# Minibinder design against a bacterial acylphosphatase

Target, bacterial acylphosphatase: MPSIKRIHLIIHGIVQGVNFRFSTRQKALSLGLKGWVRNKKDGSVEAVAEGSEEAISEFIKWCNIGPEMANVTKVQIKEVTASSMLGKFSIEF

Starting minibinder: MSEEEREELRRLRRRAAQFAEGLLEMAEELERKAEASGGGEESALMEEKIRNLRAAYNAYRRVERSRAANSLEAVRSELELLRKADAAV

Predicted complex (target, then binder):
């Protein structure tokens, strides 16, 4: 049985207006992850990512750093149960 | 221009180019979503966001093609406009 993991992330810091969503999508696609990323009104970035445990681990490491212009100060992560199907990793508005 | 300033200019140009490509791809993604939505107020709001993203991209491309691309001040100004366009969507 494949080991599929889904996580919910809230990424805090200087993370909007720094190309974070595009960079997140590019990273997620390179890892074969499904899910999405969006800006929240409170200034944080929210994401859901689903894939192998290994790919998820790499994605989390990347989210703690972000793109060059970002300053990530905290990443809140929860493992979640799949309740709906996720598609190709996308940016939500 | 000093060697240090030349290296900073190269870094800023790379950042701005990557940022501009990110905005263009977001505009293309919004275009696909707008085509799928079937019109109305939601589609009109997406179209406004698309126009704003493309305007910022096109403004950067005008600087990139001009002598202003050799100015740290001009490239920094464009990068800030790209950042604001990203934050607005």
């Amino acid at each position: 049985m494949p080991s599929i993991k889904r996580i919910h992330l809230i990424i805090h810091g200087i993370v909007q207006g720094v190309n974070f969503r595009f960079s997140t999508r590019q990273k997620a696609l390179s890892l074969g992850l499904k899910g999405w990323v969006r800006n929240k009104k409170d200034g944080s970035v929210e994401a859901v990512a689903e894939g192998s445990e290994e790919a998820i681990s790499e994605f989390i490491k990347w989210c703690n750093i972000g793109p060059e212009m970002a300053n990530v100060t905290k990443v809140q992560i929860k493992e979640v149960t799949a309740s709906s199907m996720l598609g190709k990793f996308s940016i939500e508005f | 221009m000093s060697e240090e300033e030349r290296e900073e200019l190269r870094r800023l140009r790379r950042r701005a180019a990557q940022f501009a490509e990110g905005l263009l791809e977001m505009a293309e993604e919004l275009e696909r979503k707008a085509e799928a939505s079937g019109g109305g107020e939601e589609s009109a709001l997406m179209e406004e966001k698309i126009r704003n993203l493309r305007a910022a991209y096109n403004a950067y491309r005008r600087v990139e093609r001009s002598r202003a691309a050799n100015s740290l001040e001009a490239v920094r100004s464009e990068l800030e406009l790209l950042r604001k366009a990203d934050a607005a969507v």

All structures and outcomes here are model predictions, untested by experiment.

## Binder helices 1 and 3 at the target's Gly17–Phe22 stretch

Step 1. Carrying M26W/D86T, the binder is predicted to bind far worse than the incumbent, the best design so far. On binder helix 3, Asp86 hydrogen-bonds to the backbone of target Gly17, Val18 and Asn19 and forms a salt bridge with Arg21. Neutral threonine keeps only a hydrogen bond to Asn19. On helix 1, Trp26 trades methionine's contact with target Phe93 for Phe22 and Arg25, and the pose shifts. Either substitution could be responsible.

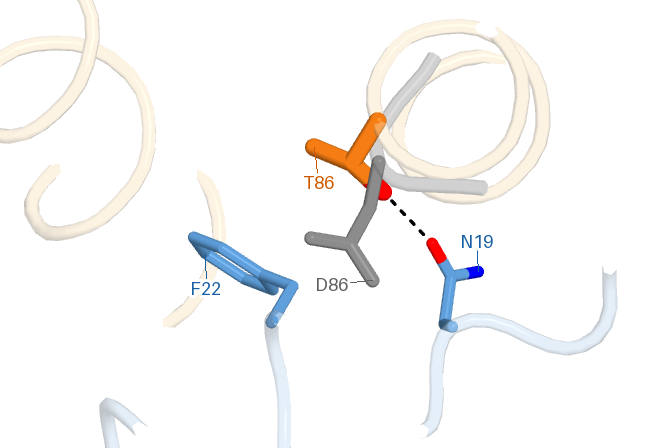
D86T near target Asn19 and Phe22, with the old binder laid onto the new pose (old side chain gray, new orange, target residues blue). Only one of the repeated predictions is pictured each time, with dashes for its possible hydrogen bonds; the text goes by what most predictions agree on, which may be fewer bonds.

Step 2. According to the prediction, the F19I/D86S variant binds far worse than the incumbent. It has no reliable placement on the target. The binder's original Phe19, on helix 1, rests against target Gly17, Val18, Asn19 and Met69. Isoleucine may fit there poorly, while serine lacks aspartate's charge.

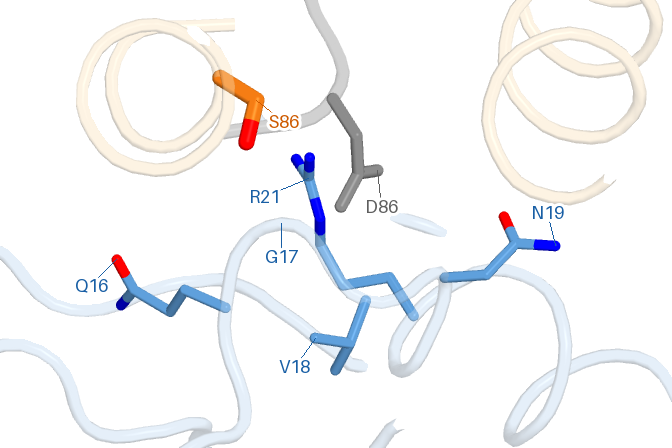
D86S with target Gln16 through Asn19 and Arg21.

Step 3. Predicted binding by the G22L/L30S variant trails the incumbent's by a wide margin, and the complex is again uncertain. On binder helix 1, Gly22 grazes target Asn19 and Phe22, perhaps leaving no room for leucine. Serine gives up the hydrophobic side chain that Leu30 sets against target Phe93.

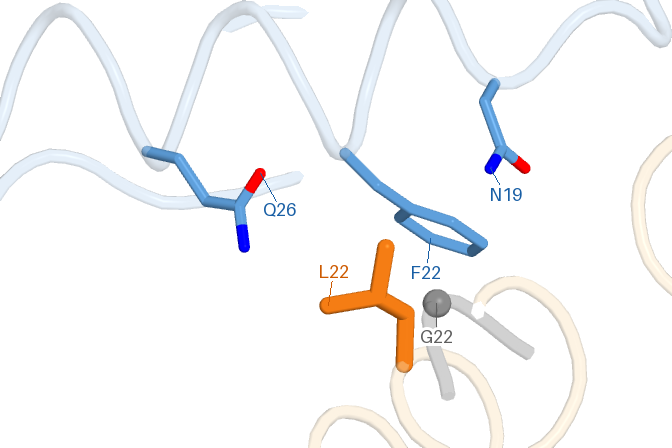
G22L with target Asn19, Phe22 and Gln26.

Step 4. As a result of F19L/R83M, much predicted affinity is lost. No dependable pose emerges. On binder helix 3, Arg83 hydrogen-bonds to the backbone of target Gly17, which methionine cannot imitate. Both original residues also touch target Met69, so their effects are hard to separate.

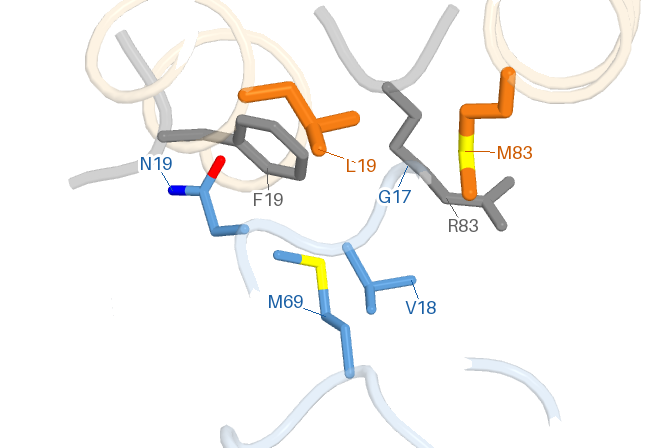
F19L/R83M with target Gly17, Val18, Asn19 and Met69.

Step 5. Carrying L30Y/D86K, the binder is expected to bind far worse than the incumbent, which remains the starting design. The model cannot settle on a complex. Lysine would put a positive charge beside target Arg21 and cannot accept backbone hydrogen bonds, while tyrosine adds bulk near target Phe93.

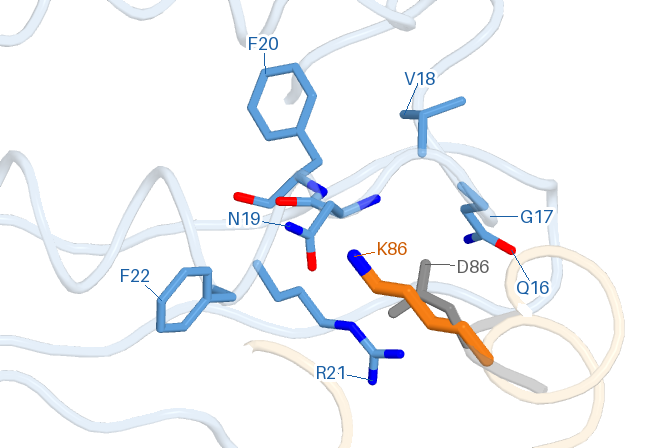
D86K with target Gln16 through Phe22, the variant laid onto the earlier design's pose.

## Along binder helix 1, from target Glu68 to Phe93

Step 6. According to the prediction, the E25F variant binds better than the incumbent. Binder Glu25 lies against target Phe22 alone, whereas phenylalanine also reaches Arg25 and Ile91. An aromatic ring probably suits this surface, including the arginine's hydrocarbon stem, better than a carboxylate does. Binder Leu79 loses its packing against target Met69, but E25F is carried forward.

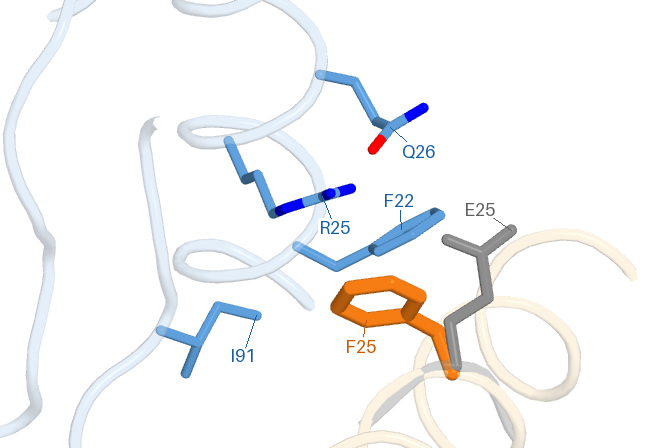
E25F with target Phe22, Arg25, Gln26 and Ile91.

Step 7. Computed binding by the F19V/L30I variant falls far short of the incumbent's. Binder Ile30 still meets target Phe93, but Val19 touches only Met69, losing Gly17, Val18 and Asn19. Valine's short reach is the likelier cause, though it is not tested alone.

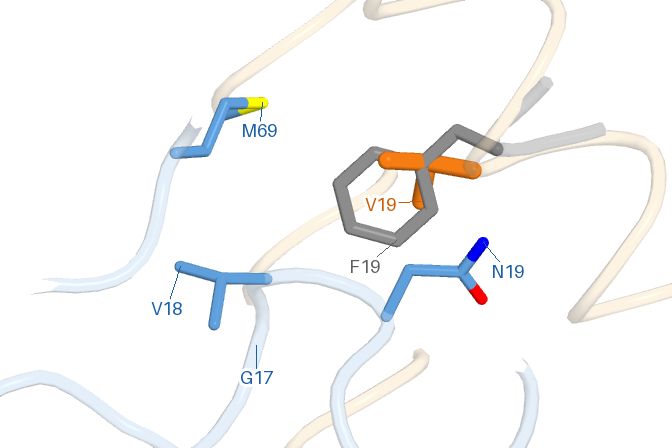
F19V with target Gly17, Val18, Asn19 and Met69.

Step 8. With R11H, predicted affinity is neither gained nor lost. Binder Arg11 only brushes target Glu68, and histidine finds no lasting partner, so the position seems peripheral. Binder Leu79 regains target Met69, and the incumbent stays.

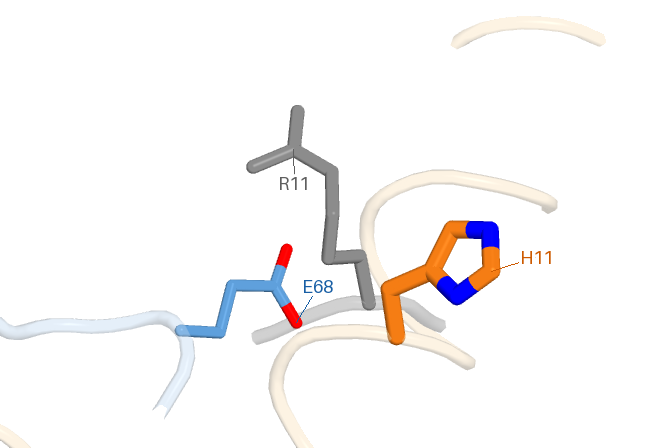
R11H with target Glu68.

Step 9. Carrying K33L, the binder is predicted to bind much like the incumbent. Binder Lys33 forms a salt bridge with target Glu92, while leucine merely skims Phe93. That salt bridge appears to contribute little, perhaps because water competes for it. The substitution is not kept.

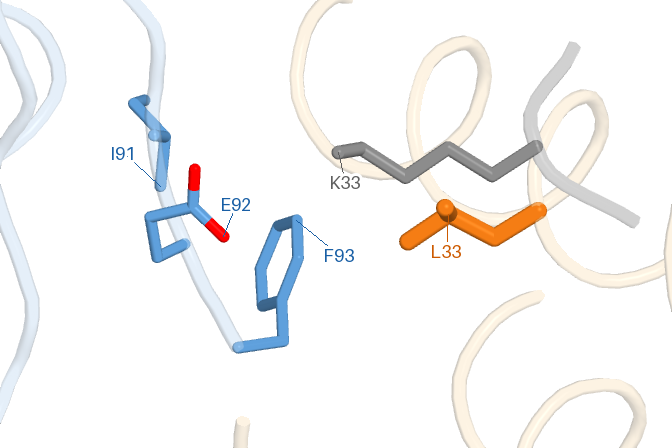
K33L with target Ile91, Glu92 and Phe93.

Step 10. According to the prediction, the G22L/K33R variant binds far worse than the incumbent. Its position on the target is unresolved. Arginine preserves the charge facing target Glu92, so suspicion falls on binder Leu22, shared with step 3 and probably too bulky.

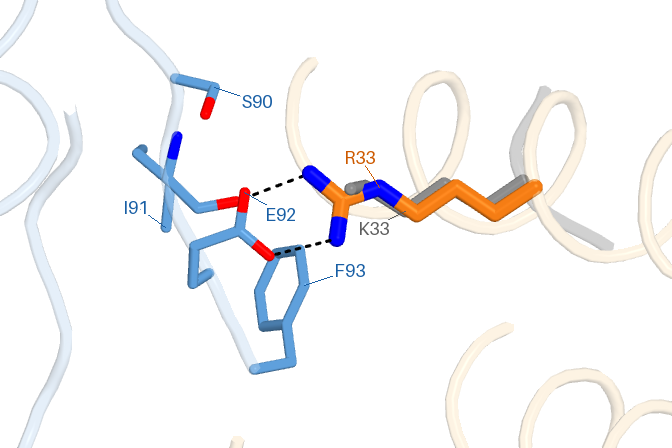
K33R with target Ser90 through Phe93.

Step 11. Modelled binding by the R15Q/F19L variant surpasses the incumbent's, and both substitutions are adopted. Binder Gln15 keeps arginine's contact with target Met69 but drops its salt bridge to Glu68, which binder Arg14 takes over. Leu19 covers target Val18, Asn19 and Met69, though no longer Gly17, and binder Asp86 loses its hydrogen bond to Asn19. These contacts do not clearly explain the gain. Since leucine is tolerated here, R83M becomes the stronger suspect in step 4.

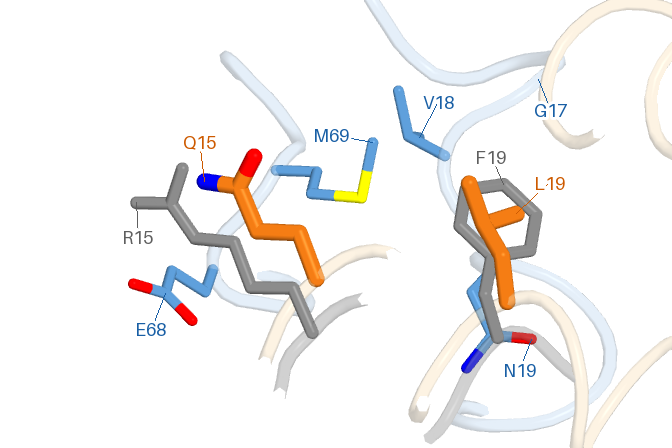
R15Q/F19L with target Gly17, Val18, Asn19, Glu68 and Met69.

## The target's C-terminal residues and the Met69 side

Step 12. As a result of K33R/N52I, predicted affinity is gained, giving a new incumbent. Binder Lys33, by now resting on target Phe93, gives way to an arginine that pairs with Glu92 and hydrogen-bonds to the backbone of Ile91. Its broad guanidinium group can plausibly serve both partners. Binder Lys49 gains target Phe93, and Asp86 recovers its bond to Asn19. On helix 2, neither Asn52 nor Ile52 steadily touches the target, but an indirect contribution remains possible.

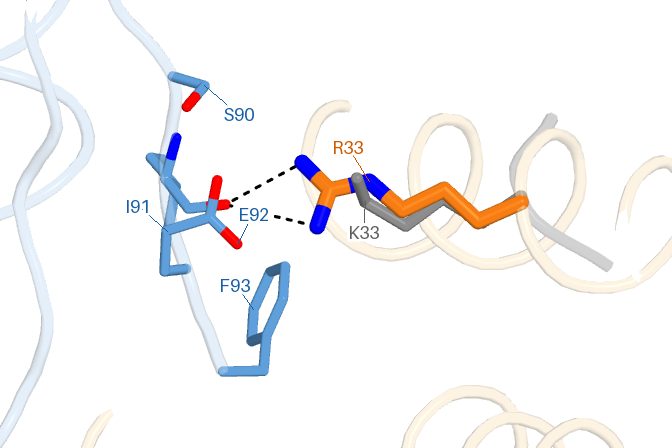
K33R with target Ser90 through Phe93.

Step 13. Carrying R11A/L79G, the binder is expected to bind about as well as the incumbent, which is retained. Binder Arg11 and Leu79, the latter on helix 3, have only glancing contact with target Glu68 and Met69 respectively. Their small replacements have no stable contact, apparently at little cost.

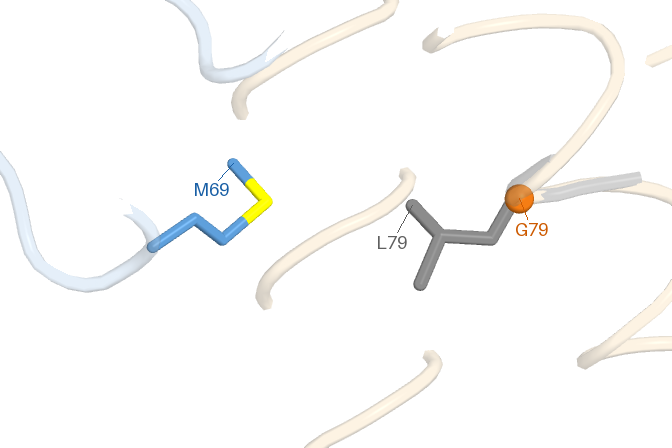
L79G with target Met69.

Step 14. According to the prediction, the L19N/V63F variant binds far worse than the incumbent and is discarded. Asparagine at binder position 19 still touches the target's Asn19 but loses Met69, consistent with a preference for hydrophobic packing. Position 63 on helix 2 has no regular target contact in either form, although phenylalanine could disturb the binder's own fold.

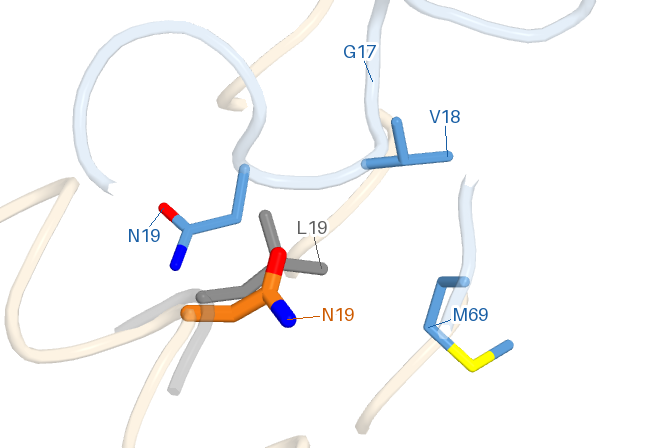
L19N with target Gly17, Val18, Asn19 and Met69.

Step 15. Predicted binding by the F25L/L30F variant lags far behind the incumbent's, so it is dropped. Binder Leu25 keeps target Phe22 but lets go of Arg25 and Ile91, undoing the coverage won in step 6. Phe30 reaches target Ile91 as well as Phe93, and binder Glu29 and Met46 gain contacts. However, binder Gln18, Glu21 and Met26 lose target Asn19, Phe22 and Phe93 respectively. Both substitutions may contribute to this rearrangement.

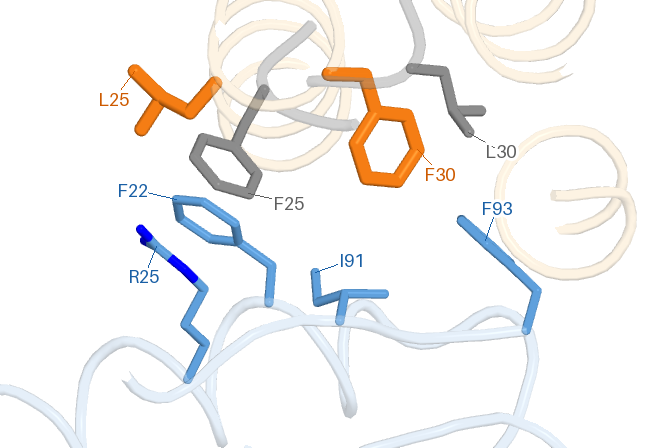
F25L/L30F with target Phe22, Arg25, Ile91 and Phe93.

Step 16. With R33K/D86H, predicted affinity is lost, and the incumbent holds. Binder Lys33 keeps the hydrogen bond to target Ile91 but not the salt bridge to Glu92, and Lys49 leaves Phe93. Binder His86 lies against target Gly17 and Asn19, and its backbone still bonds to Arg21. Aspartate's salt bridge and its hydrogen bonds to the loop backbone are gone, which probably explains part of the decline.

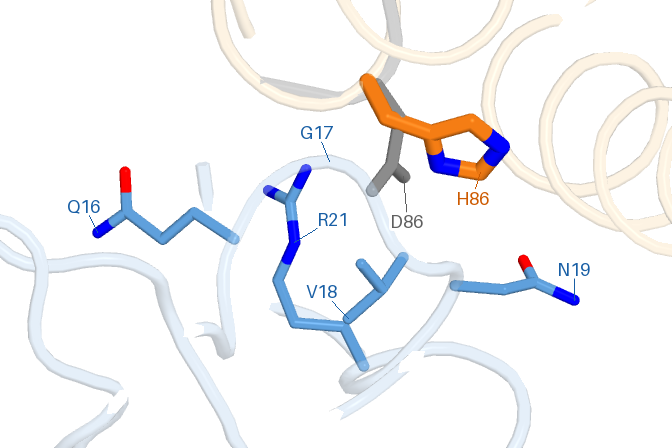
D86H with target Gln16 through Asn19 and Arg21.

Step 17. Carrying R14H/V89F, the binder is predicted to bind like the incumbent, so neither substitution is kept. Binder His14 gives up the salt bridge with target Glu68. At the binder's C-terminus, Phe89 repeats valine's packing on target Phe93 and its backbone hydrogen bond to Arg21, while Asp86 adds a backbone bond to Asn39. Both positions look tolerant, unless opposing effects cancel.

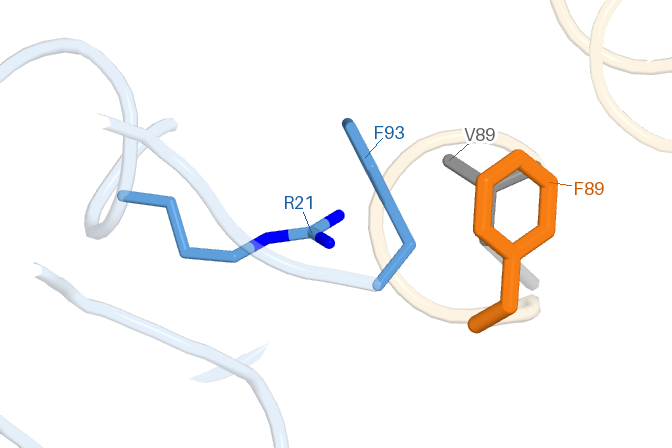
V89F with target Arg21 and Phe93.

Step 18. According to the prediction, the L30W/R33M variant binds worse than the incumbent and is not adopted. Binder Trp30 keeps target Phe93 and hydrogen-bonds to the Ile91 backbone, but Met33 loses arginine's bonds to Ile91 and Glu92. Binder Met26 exchanges target Phe93 for Arg21, and Met46 moves onto Phe93. Lost polar contacts, crowding by tryptophan, or both could account for the result.

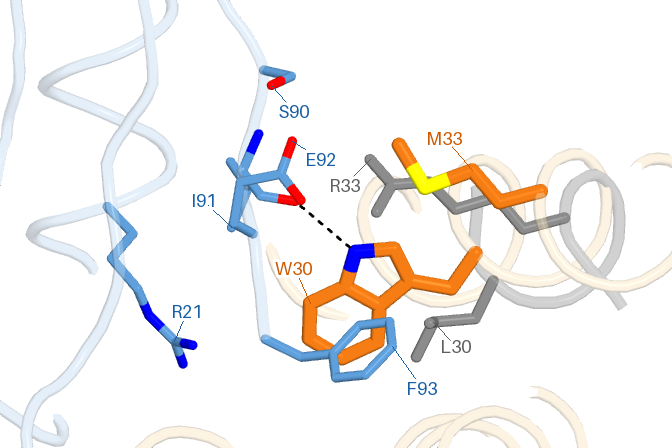
L30W/R33M with target Arg21 and Ser90 through Phe93.

## The interface as a whole

The best design is the incumbent from step 12, carrying R15Q/F19L/E25F/K33R/N52I. It is predicted to bind far better than the starting design, with a confidently modelled interface.

Final minibinder: MSEEEREELRRLRRQAAQLAEGLLFMAEELERRAEASGGGEESALMEEKIRILRAAYNAYRRVERSRAANSLEAVRSELELLRKADAAV

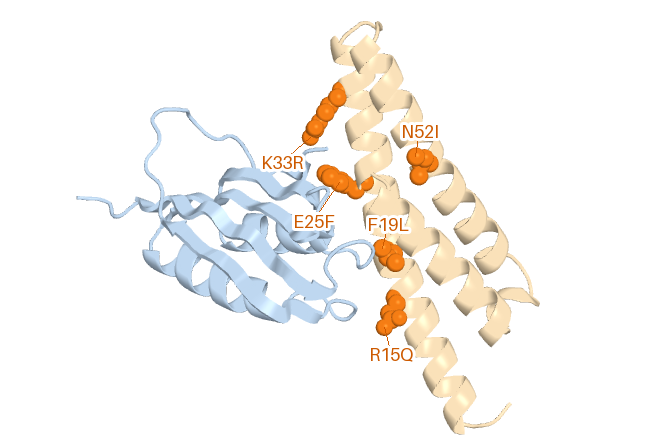
The final complex, with the target pale blue, the binder pale orange and the side chains that differ from the start as orange spheres.

The predictions favor hydrophobic coverage along binder helix 1. The clearest case, supported by a single substitution, is Phe25 across target Phe22, Arg25 and Ile91. Position 19 suits leucine or phenylalanine against target Asn19 and Met69, while variants with valine, isoleucine or asparagine there fare poorly. Met26 and Leu30 cover target Phe93, and no variant replacing either matches its incumbent.

The predictions also favor polar anchors. Binder Asp86 accepts hydrogen bonds from the target's Gly17–Asn19 backbone and pairs with Arg21, and binder Arg33 engages target Ile91 and Glu92. Binder Arg83, beside target Gly17, looks worth keeping. Positions 11, 14, 79 and 89 appear more forgiving.

The changes to avoid are removing the carboxylate at binder position 86, putting a bulky residue in place of Gly22, and shrinking Phe25 or making position 19 short or polar. These cautions all come from paired substitutions, so each is an inference about what the predictions favor.